# Side-chain swaps in a nanobody against an ATP-cone protein

## The starting design

The starting design was a 122-residue nanobody, modelled against an ATP-cone domain-containing protein from unclassified Candidatus Hadarchaeia. The target sequence may represent only one domain of that protein. All structures and binding outcomes here came from prediction, and none was measured experimentally.

Target sequence: MEIRVVKKSGESELFQKEKIVKACIGAGASPEVAQKIADDVAKTVRDQIPTSEIRTAVLERLRAENPALEATYLEHEKAKKKE

Starting nanobody: QVQLVESGGGSVQPGESLRLSCQASGRISSSFSMAWYRQAPGKQRELVARILVGGRTQYGDSAWGRFTISRDNTRNTVYLQMTSLNVEDTAVYYCNGLEFSGDDFLDIDDYWGRGTQVTVSS

Residues are numbered sequentially along each chain, without an antibody numbering scheme.

The binder's CDR3 made most of the contacts. L98 and I108 lay against the target helix bearing K22, A23 and I25, while F100 met target Y73 and H76. F105 rested among target I54, R55, V58 and Y73, and L106 touched target K19. Acidic side chains faced basic ones: binder D104 and D107 lay by target K7, and binder D110 paired with target K22. From CDR2, L52, V53, R56 and Q58 reached target G28, T72 and H76.

## L98->W

With L98->W in CDR3, computed binding went down relative to the starting design. Leucine had packed against target K22 and I25, whereas tryptophan kept only K22, and binder Q58 lost its hydrogen bond to the target G28 backbone. The indole was probably too bulky for this spot.

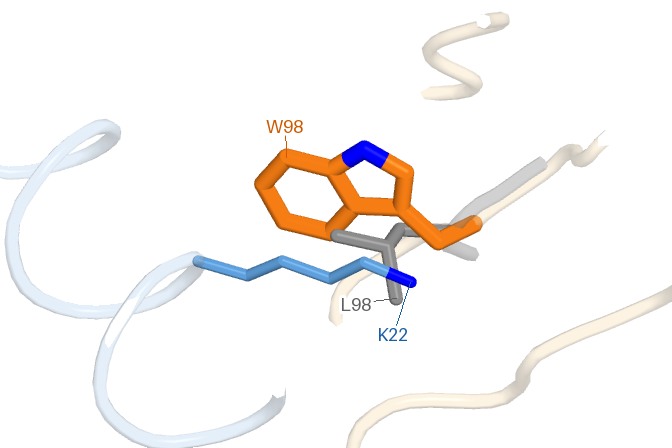
L98->W beside target K22, with the old binder laid onto the new pose; close-ups show old side chains in gray, new ones in orange and target residues in blue. The close-ups each come from a single predicted structure, whose polar contacts are dashed; only those that persist from model to model count as bonds in the text.

## F32->L + L98->D + D104->T + D107->Y

The modelled interface deteriorated sharply with F32->L + L98->D + D104->T + D107->Y, and no reliable pose emerged. The swaps placed a charge where binder L98 had met target I25 and removed the carboxylates near target K7. F32, in CDR1, had only grazed target H76. No single swap could be blamed.

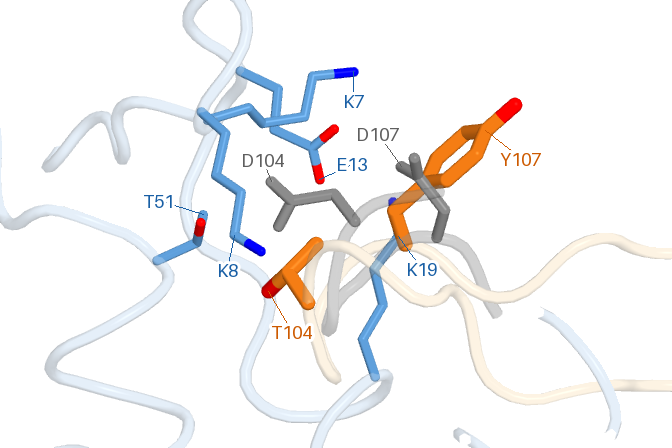
D107->Y and D104->T with target K7, K8, E13, K19 and T51.

## L98->G

L98->G sent computed binding far down. Glycine could not replace leucine's packing on target K22 and I25, and a new backbone hydrogen bond from binder F100 to target K80 did not compensate. Together with the tryptophan result, this suggested a need for a medium-sized hydrophobic side chain.

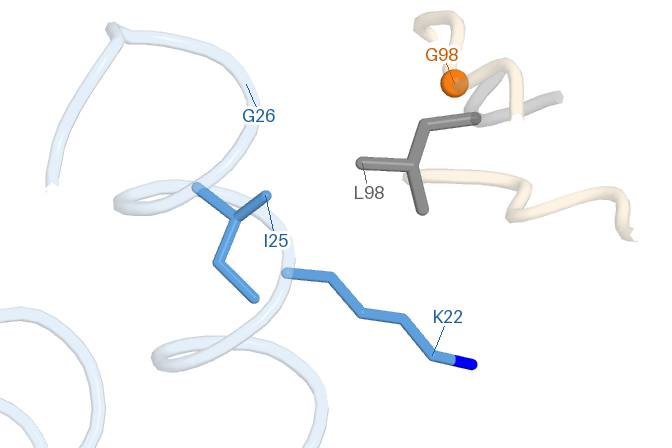
L98->G with target K22, I25 and G26.

## S30->G

S30->G, in CDR1, left computed binding about level. Serine had only brushed target H76, so glycine's lack of contact apparently cost little. Binder F100 added packing on target E77, but the starting design remained the running best.

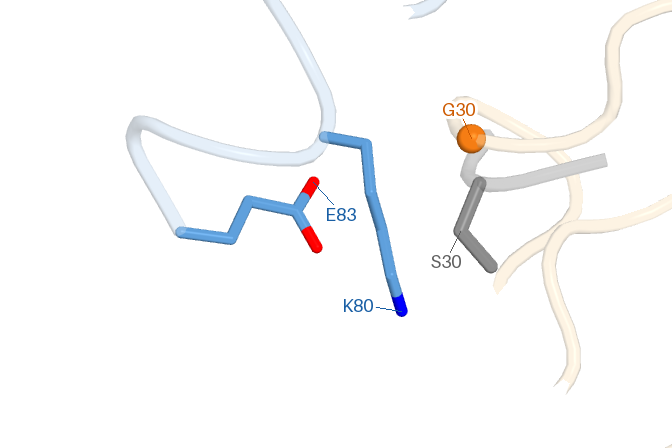
S30->G with target K80 and E83.

## S31->P + L98->M + F105->Y + I108->T

Under S31->P + L98->M + F105->Y + I108->T, the modelled interface deteriorated greatly, leaving the pose uncertain. Tyrosine brought a hydroxyl to the largely hydrophobic site around target I54 and V58, and threonine made the contact with target K22 and A23 more polar. Methionine altered the packing on target I25, while proline constrained CDR1 near target H76. Their effects could not be separated.

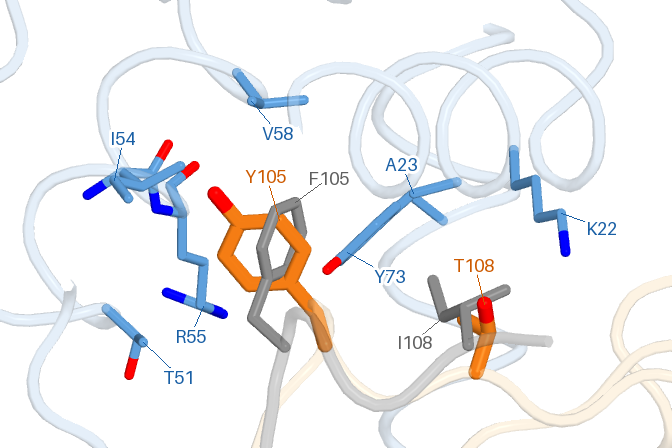
F105->Y and I108->T with target K22, A23, I54, R55, V58 and Y73.

## I108->W

I108->W in CDR3 drove computed binding far up. Isoleucine had touched target K22 and A23; tryptophan kept both and extended to G26, Y73 and H76. Its broad ring spanned neighbouring helices, which plausibly explained the gain. Binder E99 also formed a salt bridge with target K80, although binder D110 lost its bridge to target K22. This variant became the running best.

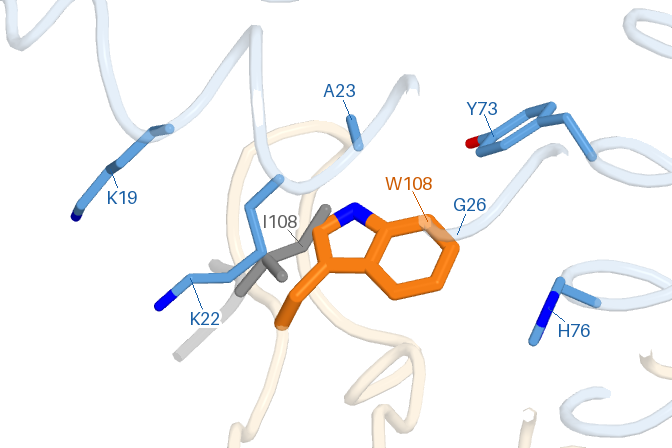
I108->W with target K19, K22, A23, G26, Y73 and H76.

## W108->V

After W108->V, computed binding fell far below the running best. Valine reached only target K19 and K22, giving up A23, G26, Y73 and H76. Binder F100 picked up A23 and Y73, but this apparently could not replace the indole, and tryptophan was kept.

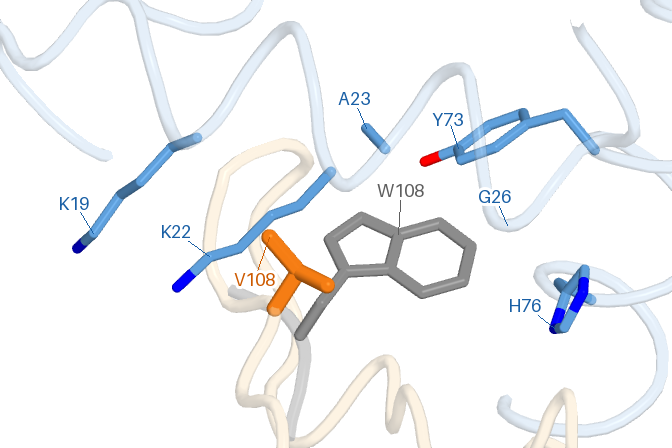
W108->V with target K19, K22, A23, G26, Y73 and H76.

## G102->R

G102->R in CDR3 made little difference to the modelled interface and was not retained. Glycine had lain at the edge of target K80, while arginine sat near the like charge of target K7. A new salt bridge between binder D103 and target K8 may have offset that repulsion.

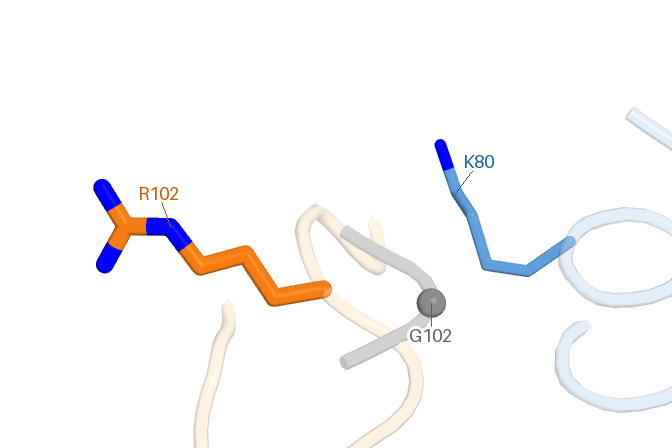
G102->R with target K80.

## S30->I + V53->H + D103->Q + D104->E

Computed binding went down for S30->I + V53->H + D103->Q + D104->E. Binder position 30 stayed clear of the target, H53 still packed on target E75 and H76, and Q103 kept the backbone hydrogen bond to target K8. The longer E104 preserved aspartate's hydrogen bonds but traded packing on target T51 for K8. Binder L52 and L106 lost target T72 and T51, respectively, hinting at a looser fit that no one swap accounted for.

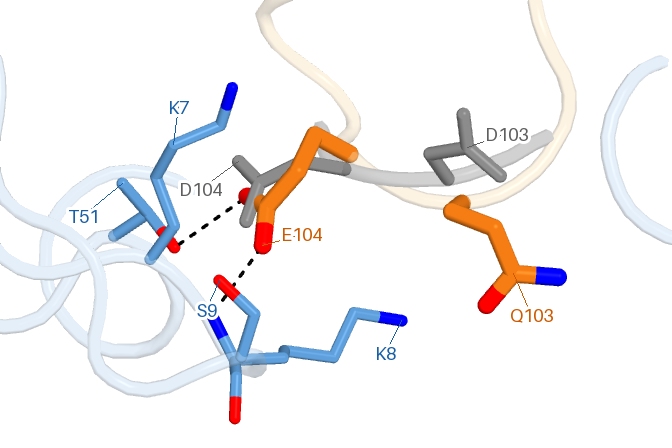
D104->E and D103->Q with target K7, K8, S9 and T51.

## F32->N

The modelled interface deteriorated with F32->N in CDR1. Both side chains made only marginal contact with target H76, and binder D110 even regained its salt bridge to target K22. The contacts did not explain the result; phenylalanine may have supported the binder's own loops.

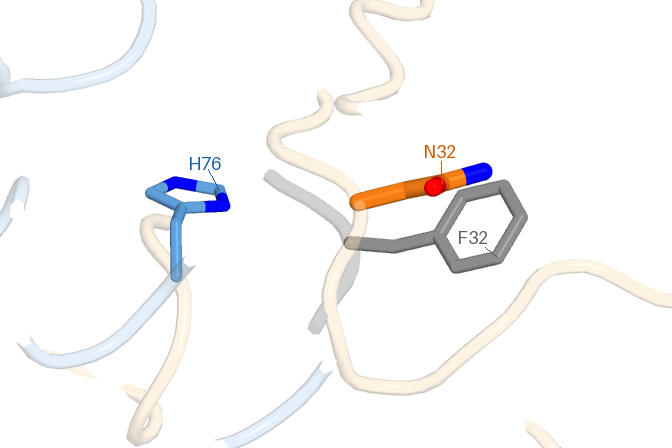
F32->N with target H76.

## D107->G

D107->G in CDR3 brought computed binding steeply down. Aspartate had formed a salt bridge with target K7, despite lying near acidic E13, and glycine held no lasting contact. Binder D103 took over the bridge, but binder D104 lost its hydrogen bond to target T51. The side chain at 107 may therefore have helped hold the loop in place.

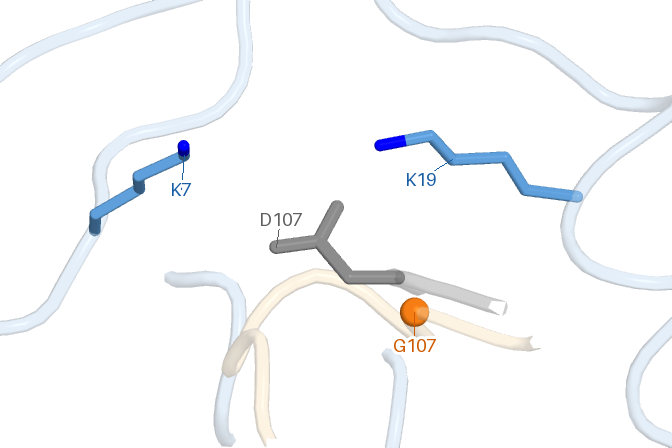
D107->G with target K7 and K19.

## G54->K + F100->Y + D103->W + F105->W

With G54->K + F100->Y + D103->W + F105->W, the modelled interface deteriorated severely. Binder K54, in CDR2, packed on target E75, and Y100 kept phenylalanine's partners, but W103 lost the backbone hydrogen bond to target K8. W105 left the site lined by target R55, V58 and Y73 for one beside V5, F15 and K19. Binder L106 lost target T51 and I54. The bulkier rings probably rearranged CDR3, though no swap was isolated.

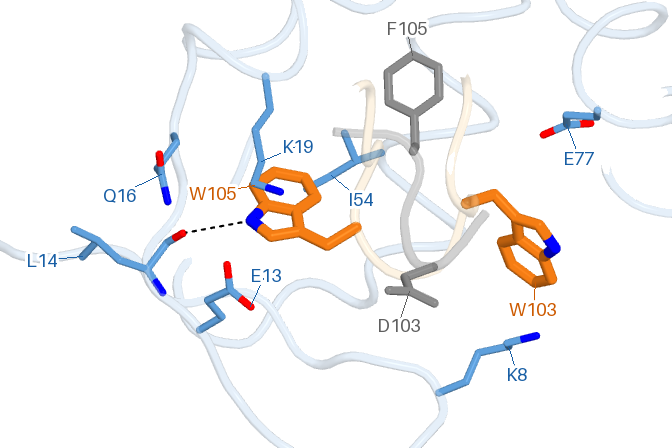
F105->W and D103->W with target K8, E13, K19 and I54, with the old binder laid onto the new pose.

## F100->R

Computed binding held roughly steady after F100->R, which was not carried forward. Phenylalanine had packed on target H76, E77 and K80. Arginine kept H76 and K80 and hydrogen-bonded to target Y73, while binder E99 lost its salt bridge to K80. A long, flat-ended side chain could apparently stand in for the ring.

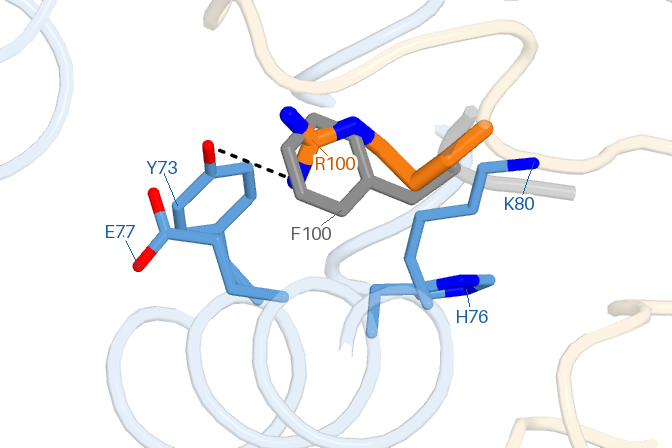
F100->R with target Y73, H76, E77 and K80.

## L52->F + S101->G + L106->F + W108->I

The modelled interface improved with L52->F + S101->G + L106->F + W108->I. In CDR2, F52 added target A27 to leucine's contacts with G28 and T72, while binder position 101 remained peripheral. F106 kept target K19, T51 and I54, gave up I20, reached V5, E13 and F15, and gained a backbone hydrogen bond to K19.

Restoring isoleucine at 108 surrendered target G26, Y73 and H76, although binder S33 now hydrogen-bonded to the G26 backbone. The wider aromatic packing may have outweighed the loss of the indole, but the gain belonged to the set. All four swaps entered the new running best.

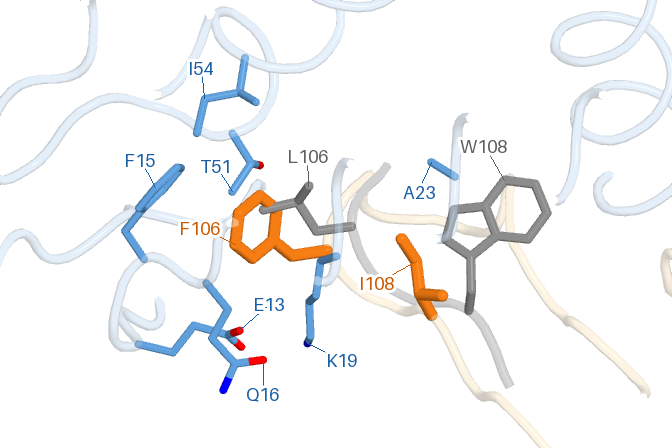
L106->F and W108->I with target E13, F15, K19, A23, T51 and I54.

## D104->L

D104->L pushed computed binding far below the new running best. Aspartate had packed on target K7 and T51 and hydrogen-bonded to T51 and the K8 backbone. Leucine, unable to form side-chain hydrogen bonds, lay against target R55 instead, and binder D103 lost its own bond to K8. The aspartate appeared to be a polar anchor for CDR3.

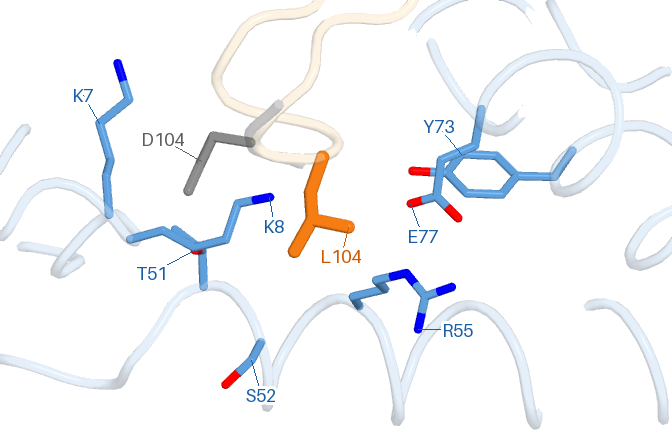
D104->L with target K7, K8, T51 and R55.

## S33->R + F52->W + D103->S + D107->N

S33->R + F52->W + D103->S + D107->N left the modelled interface essentially as good as before. Binder R33 lost serine's hydrogen bond to the target G26 backbone, but W52 supplied one while exchanging target A27 for H76. S103 kept the backbone bond to target K8, and N107 replaced the salt bridge to target K7 with a hydrogen bond. Gains and losses may have cancelled, and the set was not kept.

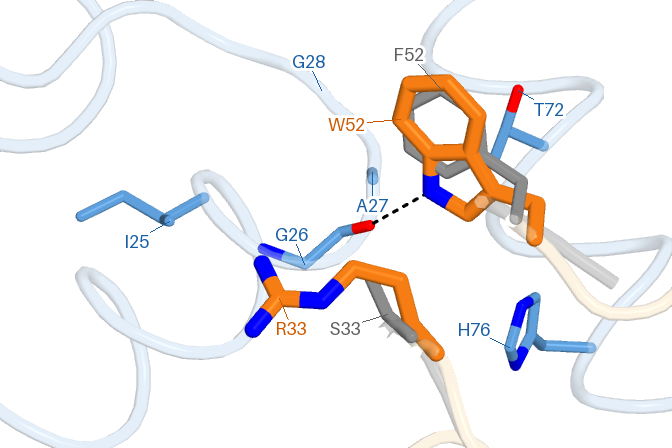
F52->W and S33->R with target G26, A27, G28, T72 and H76.

## R50->E + E99->Y + G101->K + F106->A

Computed binding went down heavily with R50->E + E99->Y + G101->K + F106->A. Binder positions 50 and 101 stayed marginal, near target I25 and K80, and Y99 replaced the salt bridge to K80 with a hydrogen bond. A106 still touched target K19 but lost V5, E13, F15, T51 and I54. Emptying that site was a plausible cause, though it was not tested alone.

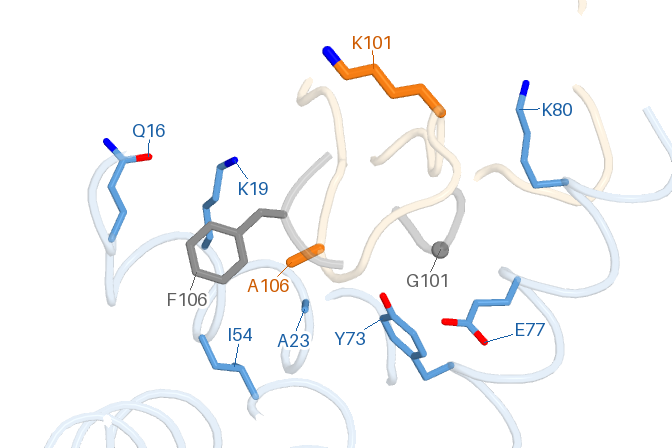
F106->A and G101->K with target K19, I54, Y73 and K80.

## R56->D

After R56->D in CDR2, computed binding was about unchanged. Arginine had hydrogen-bonded to target T72 and formed a salt bridge with E75, whereas the shorter aspartate engaged neither. Those contacts evidently contributed little, perhaps because water competed for them. The running best kept arginine.

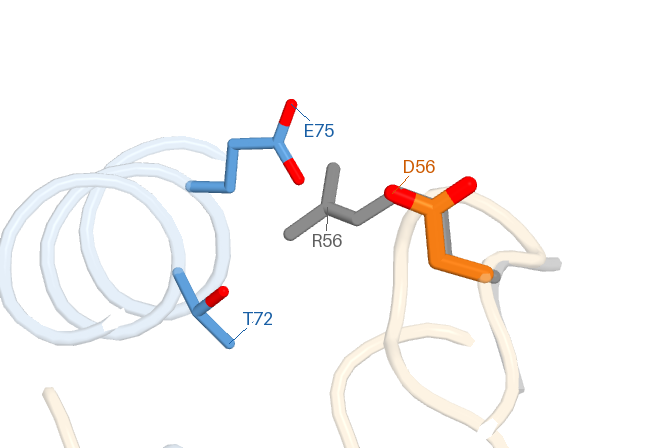
R56->D with target T72 and E75.

## E99->R

E99->R in CDR3 scarcely moved computed binding and was not adopted. Glutamate had paired with target K80 while lying near the like charge of E83. Arginine reversed that arrangement, and binder R27 lost its own bridge to E83. With opposite charges side by side on the target, either sign apparently found a partner.

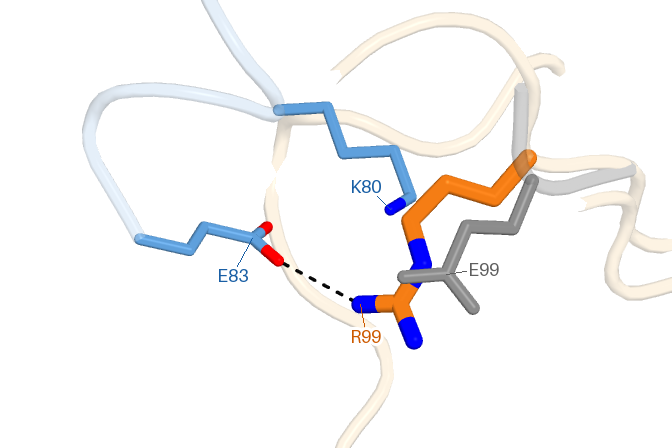
E99->R with target K80 and E83.

## The final design

The best design overall carried L52->F + S101->G + L106->F relative to the start, with position 108 back at isoleucine. Its computed binding was far above that of the starting design, and its interface was predicted with confidence.

Final nanobody: QVQLVESGGGSVQPGESLRLSCQASGRISSSFSMAWYRQAPGKQRELVARIFVGGRTQYGDSAWGRFTISRDNTRNTVYLQMTSLNVEDTAVYYCNGLEFGGDDFFDIDDYWGRGTQVTVSS

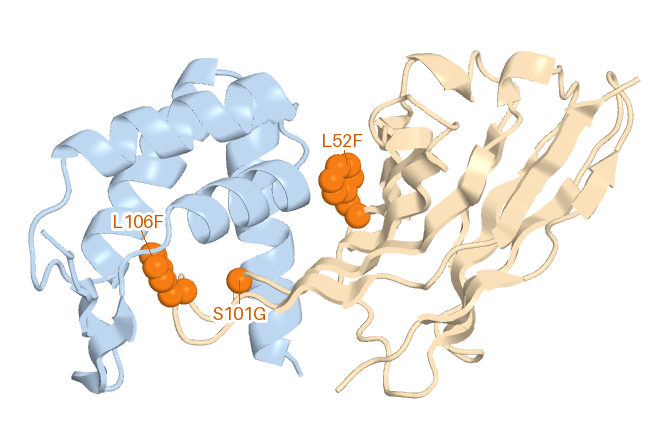
The final complex, with the target in pale blue, the binder in pale orange and side chains that differ from the start as orange spheres.

## What the predictions favor

The predictions favored a CDR3 that combined hydrophobic packing with polar anchors. Binder position 104 suited aspartate, hydrogen-bonded to target T51 and the K8 backbone. Position 107 suited a polar partner for target K7, with asparagine tolerated in one combination. Position 98 preferred leucine against the target's K22 helix.

Phenylalanines at binder 105 and 106 covered the surfaces around target I54, V58 and Y73 and around V5, F15 and K19, while binder F52 covered target A27, G28 and T72. Support for these three came only from combined swaps. Position 108 rewarded tryptophan as a single swap, although isoleucine served in the final combination.

Binder positions 30, 56, 99, 100 and 102 tolerated the single swaps tried there. The changes to avoid were glycine or tryptophan at 98, leucine at 104, glycine at 107, valine in place of tryptophan at 108, and asparagine in place of the aromatic ring at 32.